Engineer: The target is Wag31, a cell wall synthesis protein from Mycobacteriales, and the binder is a 70-residue minibinder.

The target sequence, possibly a single domain: MGLSADDVRAVTFSKPPFGARGYREDDVDDFLDRVEATLRGADRLTAAEVREITFRRPRFGHRGYDEREVDAFLDLVEKTLTR

The starting binder: MSEAEEREVEELTRRISAAFLELKEKLRAGEVSDEEYNRMFQEILELQARVAAIEGGTRRELRRARKAAQ

The predicted pose of the binder on its target:
Amino acid sequence: MGLSADDVRAVTFSKPPFGARGYREDDVDDFLDRVEATLRGADRLTAAEVREITFRRPRFGHRGYDEREVDAFLDLVEKTLTR
Amino acid sequence: MSEAEEREVEELTRRISAAFLELKEKLRAGEVSDEEYNRMFQEILELQARVAAIEGGTRRELRRARKAAQ
Repeated sequence: MGLSADDVRAVTFSKPPFGARGYREDDVDDFLDRVEATLRGADRLTAAEVREITFRRPRFGHRGYDEREVDAFLDLVEKTLTR
Repeated sequence: MSEAEEREVEELTRRISAAFLELKEKLRAGEVSDEEYNRMFQEILELQARVAAIEGGTRRELRRARKAAQ
């Protein structure tokens, strides 16, 4: 019923709307690598850490990942890790 | 990529964004079962696979490949 490691590996995110900046892609991708590893049993990320994570803004000239999409996915991650 | 493919990617991207927002809103409201949430997420992955087929990979896969090449 929760996310699998393969789901986390497969997921990606849109660019934010014009005029908006999102989350720095590298920070999000690195965190999701930890999520994937945790779901495979190779790391120990907790729901609390997911809830508390913050990401930097994109570098100049980059739009990043849409914040709303990332936040929605992290809600699913948190739910998965709470079980 | 052709102009038709660019329009398709753009439309699929809008559908993906809307699906994520709907999922977040329903999860926050507690309105749907775990099975319904899982189905909605699998639809998102399906749409993302369609985009990836047109673009030659997901944004994350392409970023990982460039990073590994450095």

Which site are we looking at?

Analyst: It includes the target's loop from Val11 to Lys15, hydrophobic residues such as Leu3, Phe73 and Leu76, and an acidic helical stretch from Glu25 to Asp33. Every structure and binding change here is computed, and none is confirmed by measurement.

Engineer: Leu21 to Val, in the binder's first helix: keep or toss?

Analyst: Either, as predicted binding is about the same. Neither version has a reliable placement on the target, so there are no contacts to compare. The start remains the incumbent, meaning the best design so far, on which each variant is built.

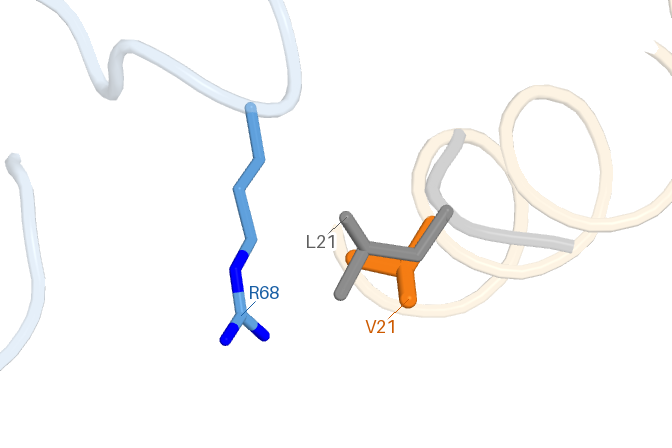
Binder Leu21 to Val, with the old side chain gray, the new one orange and target Arg68 blue. Dashes in these pictures mark polar contacts in a single prediction; a bond that most other predictions lack is treated as absent in the text.

Engineer: Does Phe41 to Tyr, in the binder's second helix, impair binding?

Analyst: Yes, predicted binding is weaker, so Phe stays. Tyr adds a hydroxyl to the ring, but without a dependable pose the cause is unclear.

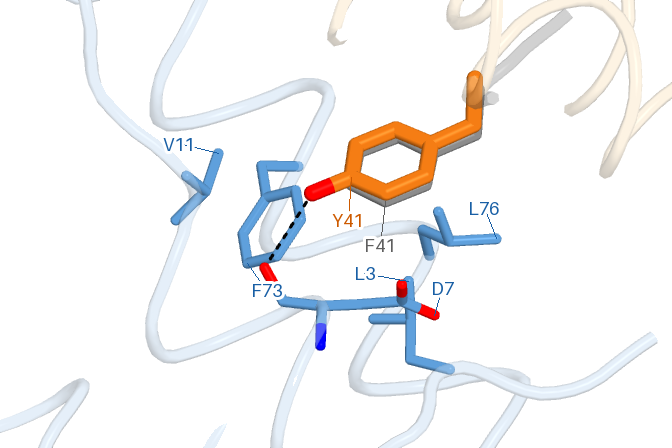
Phe41 to Tyr, with target Leu3, Asp7, Val11, Phe73 and Leu76.

Engineer: Which way does Gln48 to Asn, further along that helix, shift affinity?

Analyst: Neither way; computed affinity is about level. With the shorter amide the binder's position is still uncertain, and the incumbent stands.

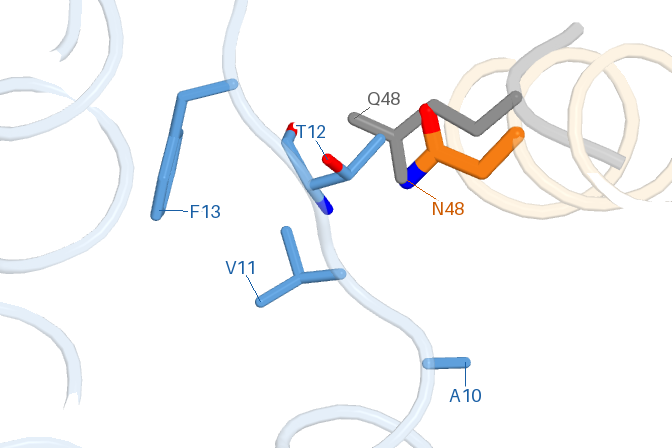
Gln48 to Asn, with target Ala10 through Phe13.

Engineer: Is Phe20 to Ile, in the binder's first helix, bad news?

Analyst: Yes, modelled binding suffers, and the mutation is dropped. A smaller, branched side chain replaces the ring, though no trustworthy contacts show why that matters.

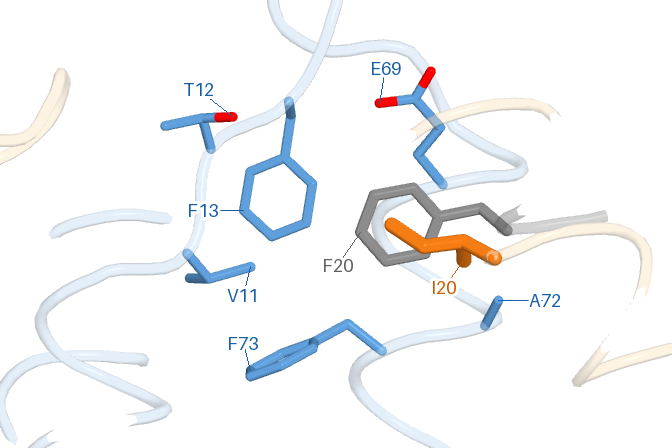
Phe20 to Ile, with target Val11, Phe13, Glu69, Ala72 and Phe73.

Engineer: Would Tyr37 to Phe, in the binder's second helix, hurt binding? The Tyr has no reliable contacts to go on.

Analyst: No, predicted binding improves greatly, and this variant becomes the incumbent. The binder now has a well-defined pose, with Phe37 against target Gly2, Leu3 and Leu76. Removing the hydroxyl probably lets the ring settle on this nonpolar patch without burying a polar group.

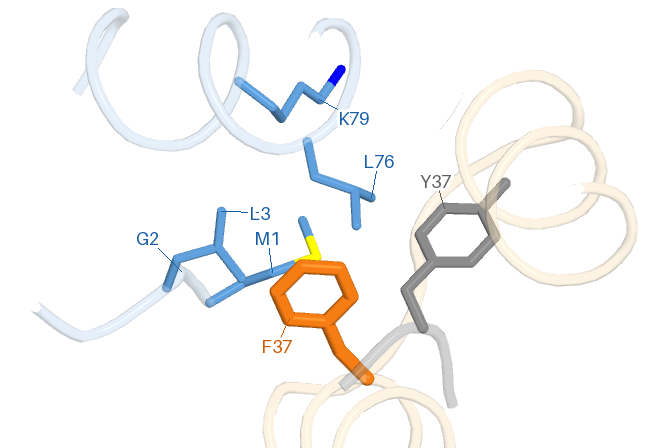
Tyr37 to Phe, with target Met1, Gly2, Leu3, Leu76 and Lys79.

Engineer: Binder Leu23, in the first helix, rests against target Leu76. Leu23 to Tyr: keep or toss?

Analyst: Toss; predicted binding is far worse, and the pose becomes uncertain. The larger, polar-tipped ring may not fit where Leu does.

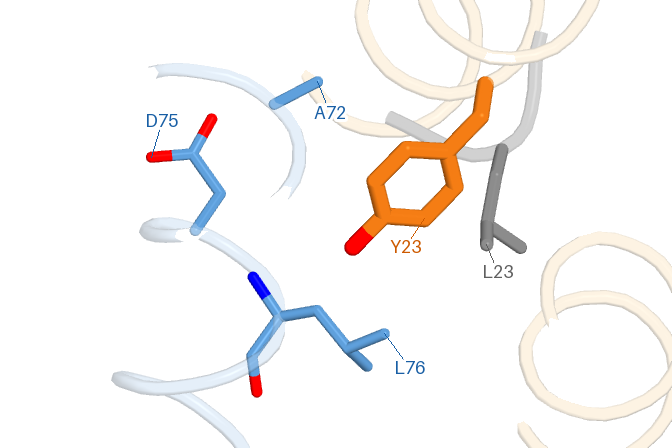
Leu23 to Tyr, with target Ala72, Asp75 and Leu76.

Engineer: In the incumbent, binder Phe20 lies against target Phe13, Glu69, Ala72 and Phe73. Does Phe20 to Lys impair binding?

Analyst: Yes, severely in the prediction, and no clear pose remains. Lys could in principle pair with target Glu69, but the surroundings are largely nonpolar. Since Ile also fares worse, the position seems to need a broad aromatic surface.

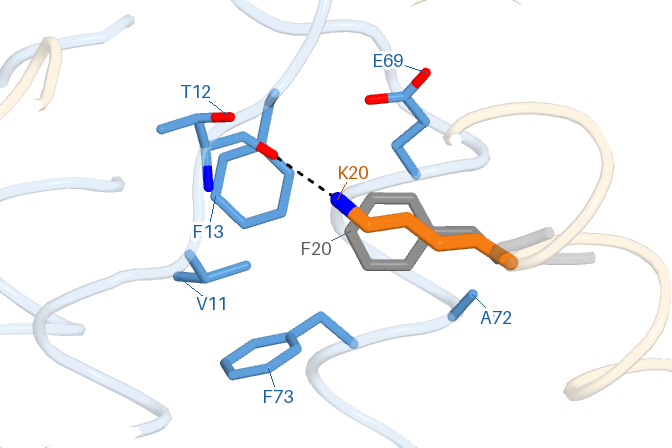
Phe20 to Lys, with target Val11, Phe13, Glu69, Ala72 and Phe73.

Engineer: Binder Gln48 touches target Thr12 and hydrogen-bonds to its backbone. Predict how Gln48 to Arg shifts affinity.

Analyst: Downward; expected affinity drops sharply, so Gln stays. The binder loses its defined placement, perhaps because a long, charged side chain cannot fit against the loop as a neutral amide can.

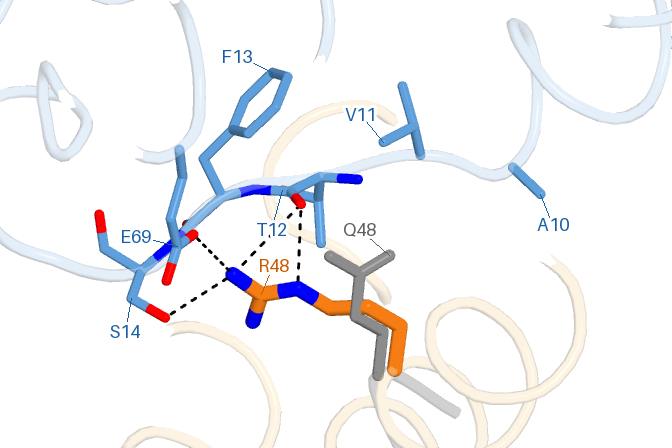
Gln48 to Arg, with target Ala10 through Ser14 and Glu69.

Engineer: Binder Lys24, in the first helix, touches target Ala72 and Asp75 and forms a salt bridge with the latter. Is Lys24 to Ser bad news?

Analyst: No, good news: predicted binding rises greatly, and Ser24 joins Phe37 in the incumbent. Ser still touches Ala72 and now hydrogen-bonds to Asp75, while binder Phe20 loses its Ala72 contact. A short polar residue may suit this close approach better than a flexible Lys, even at the price of a salt bridge.

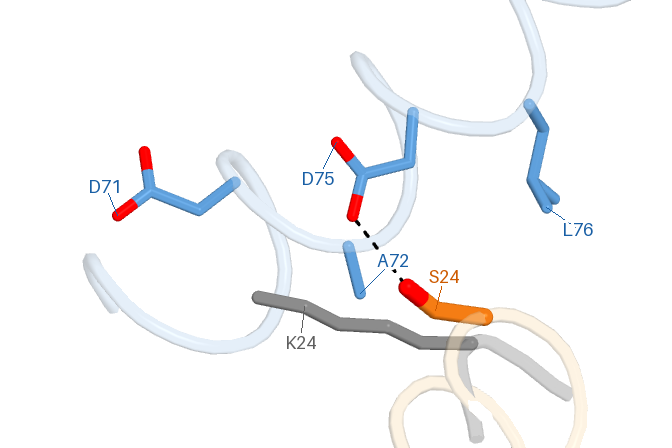
Lys24 to Ser, with target Asp71, Ala72, Asp75 and Leu76.

Engineer: Binder Phe41 sits among target Leu3, Asp7, Val11, Phe73 and Leu76. Would Phe41 to Asp hurt?

Analyst: Yes, computed binding is far weaker. That packing disappears, and Asp41 lies near the like charge of target Asp7. Other contacts shift too, with binder Phe20 leaving target Phe13 and Glu69. Lost hydrophobic contact is the likely cause, possibly compounded by repulsion.

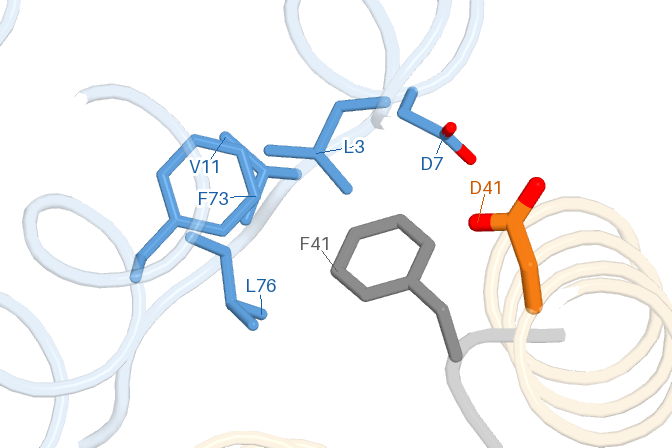
Phe41 to Asp, with target Leu3, Asp7, Val11, Phe73 and Leu76.

Engineer: Binder Leu45, in the second helix, covers target Ala10 and Val11. Leu45 to Met: keep or toss?

Analyst: Toss; modelled binding worsens greatly. Met reaches the same residues, so the local contacts don't explain it. Elsewhere, binder Gln42 loses its hydrogen bond to target Asp7, and binder Arg59 nears the like charge of target Lys15. Leu's branched shape may seat the helix better.

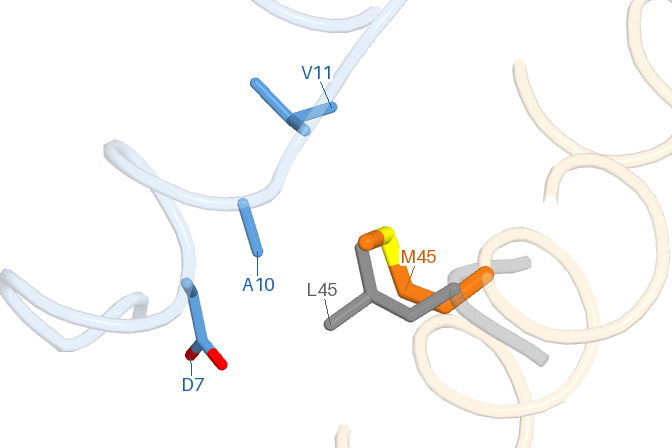
Leu45 to Met, with target Asp7, Ala10 and Val11.

Engineer: Back to binder Phe41 in its mostly hydrophobic pocket. Does Phe41 to Asn impair binding?

Analyst: Yes, the predicted loss is large. Asn hydrogen-bonds to target Asp7 but gives up the ring's packing. Because Asn is neutral, repulsion alone is unlikely to explain the Asp result.

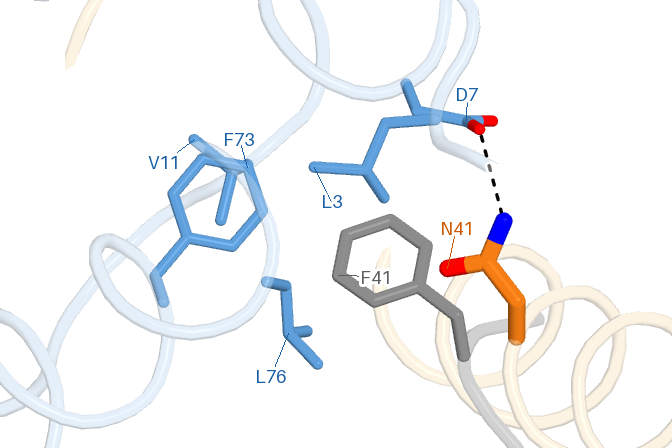
Phe41 to Asn, with target Leu3, Asp7, Val11, Phe73 and Leu76.

Engineer: With binder Gln48 bonded to the backbone of target Thr12, which way does Gln48 to Asn move this incumbent's affinity?

Analyst: Neither way; predicted affinity is about unchanged, and Gln stays. Asn keeps both the hydrogen bond and the packing, although binder Arg60 and Arg63 lose salt bridges to target Asp33 and Asp29, respectively. Either amide seems able to serve.

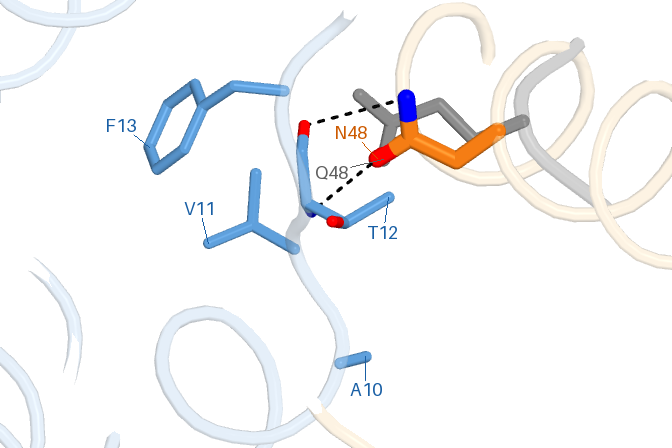
Gln48 to Asn, with target Ala10, Val11, Thr12 and Phe13.

Engineer: Binder Leu23 still leans on target Leu76. Is Leu23 to Ala bad news?

Analyst: Yes, computed binding suffers badly. Ala only grazes Leu76. Taken with Tyr, that suggests the position needs a medium-sized hydrophobic side chain, long enough to reach without crowding.

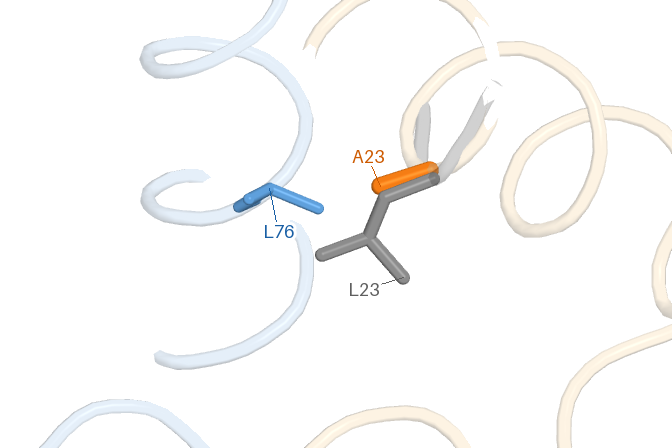
Leu23 to Ala, with target Leu76.

Engineer: Would Leu45 to Ala hurt, where the binder meets target Ala10 and Val11?

Analyst: Yes, binding is expected to fall steeply. Ala makes no lasting contact, binder Phe41 loses target Val11, and binder Gln42 loses its bond to target Asp7. As Met also suggests, Leu's particular shape may help position its neighbours.

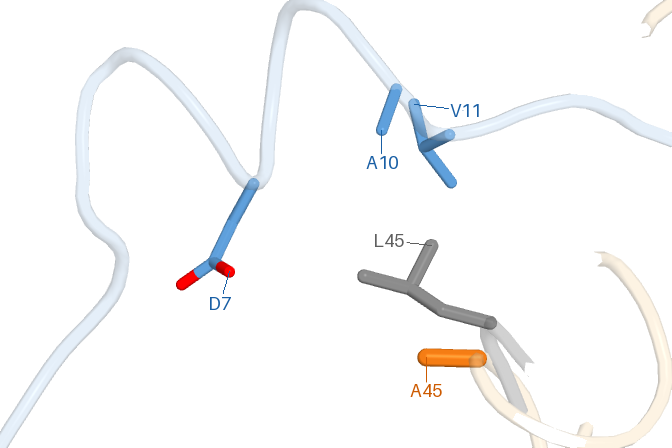
Leu45 to Ala, with target Asp7, Ala10 and Val11.

Engineer: Binder Ile16, in the first helix, only brushes target Ser14 and Glu69. Ile16 to Gly: keep or toss?

Analyst: Toss; predicted binding is much worse. Gly has no persistent target contact, and the arginines of the binder's third helix rearrange their contacts. So little direct contact is lost that the cause may lie within the binder, since Gly tends to destabilize helices.

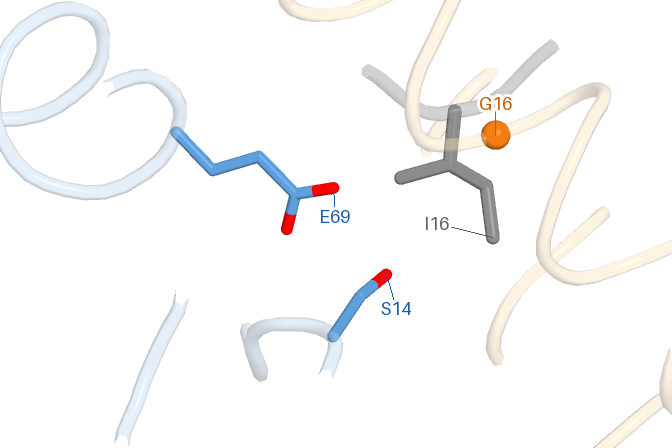
Ile16 to Gly, with target Ser14 and Glu69.

Engineer: Binder Thr13, a turn earlier, also just skims target Ser14 and Glu69. Does Thr13 to Glu impair binding?

Analyst: No, modelled binding is left about the same, and the incumbent keeps Thr. Glu rests against Ser14 and forms a salt bridge with target Lys15. The cost of shedding water and fixing flexible side chains may cancel that gain.

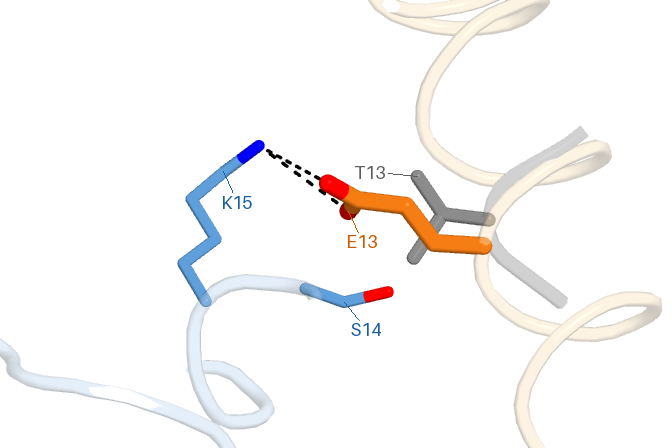
Thr13 to Glu, with target Ser14 and Lys15.

Engineer: Binder Phe41 spans from target Leu3, Asp7 and Val11 to Phe73 and Leu76. Predict the direction for Phe41 to Ile.

Analyst: Downward; computed affinity drops a long way. Of those partners, Ile retains only Leu3, so hydrophobicity alone appears insufficient. Alongside Tyr, Asp and Asn, this points to a large ring with no polar tip.

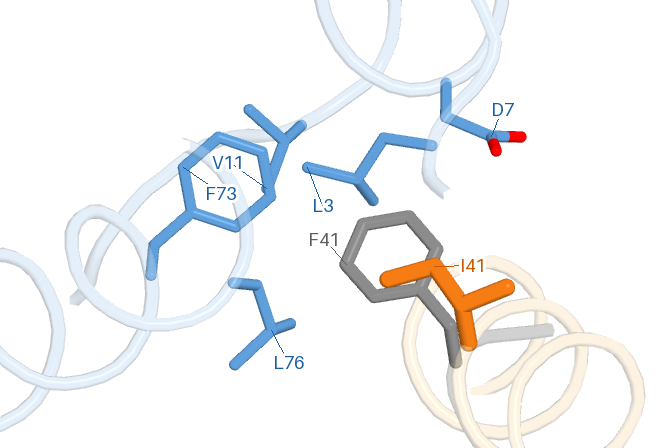
Phe41 to Ile, with target Leu3, Asp7, Val11, Phe73 and Leu76.

Engineer: Binder Thr58, in the loop before the third helix, touches target Thr12. Is Thr58 to Ser bad news?

Analyst: No, predicted binding rises, and this variant becomes the incumbent. Ser hardly reaches Thr12, but binder Arg59 gains hydrogen bonds to the backbone of target Phe13 and Ser14 and lies against Lys15. In exchange, it loses packing on target Glu25, and binder Arg63 loses packing on target Asp29 and a salt bridge to Asp30. Removing the methyl group may let Arg59 settle against the target's loop.

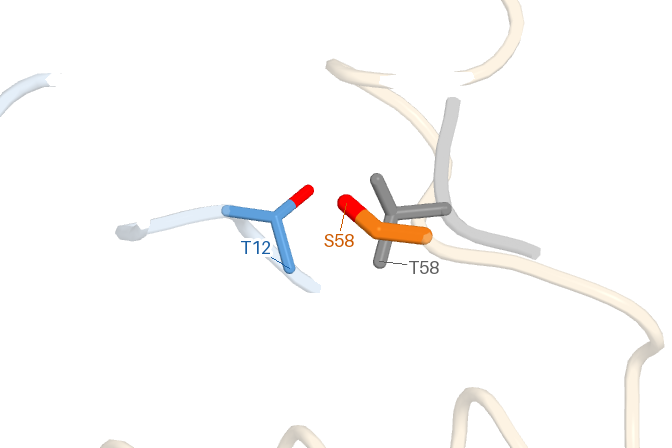
Thr58 to Ser, with target Thr12.

Engineer: Which design is best overall?

Analyst: The one carrying Tyr37 to Phe, Lys24 to Ser and Thr58 to Ser. It is predicted to bind far better than the start, with a confidently modelled interface.

Its sequence: MSEAEEREVEELTRRISAAFLELSEKLRAGEVSDEEFNRMFQEILELQARVAAIEGGSRRELRRARKAAQ

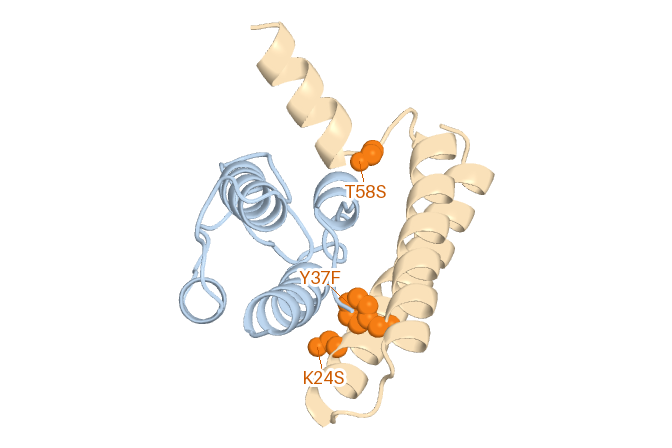
The final complex, with the target pale blue, the binder pale orange and the side chains that differ from the start as orange spheres.

Engineer: What does this target want from a binder?

Analyst: The predictions favor a closely fitted hydrophobic core. Binder Phe20 lies against target Phe13 and Phe73, while binder Phe37 and Phe41 share target Leu3 and Leu76. Beside those rings, binder Leu23 meets target Leu76, and binder Leu45 covers target Ala10 and Val11.

Around the core they favor neutral polar side chains on the binder: Ser24 for target Asp75, Gln or Asn at 48 for the backbone of target Thr12, and Ser58 in the loop. Binder Arg59, Arg60, Arg63 and Lys67 form modelled salt bridges with the target's acidic stretch, though no variant tests them directly.

They argue against polar or smaller replacements for the rings, reshaping either leucine, Arg at binder position 48 and Gly at 16. A salt bridge alone is no promise of better predicted binding: adding one at binder position 13 changes little, while trading one for a serine hydrogen bond at 24 helps greatly.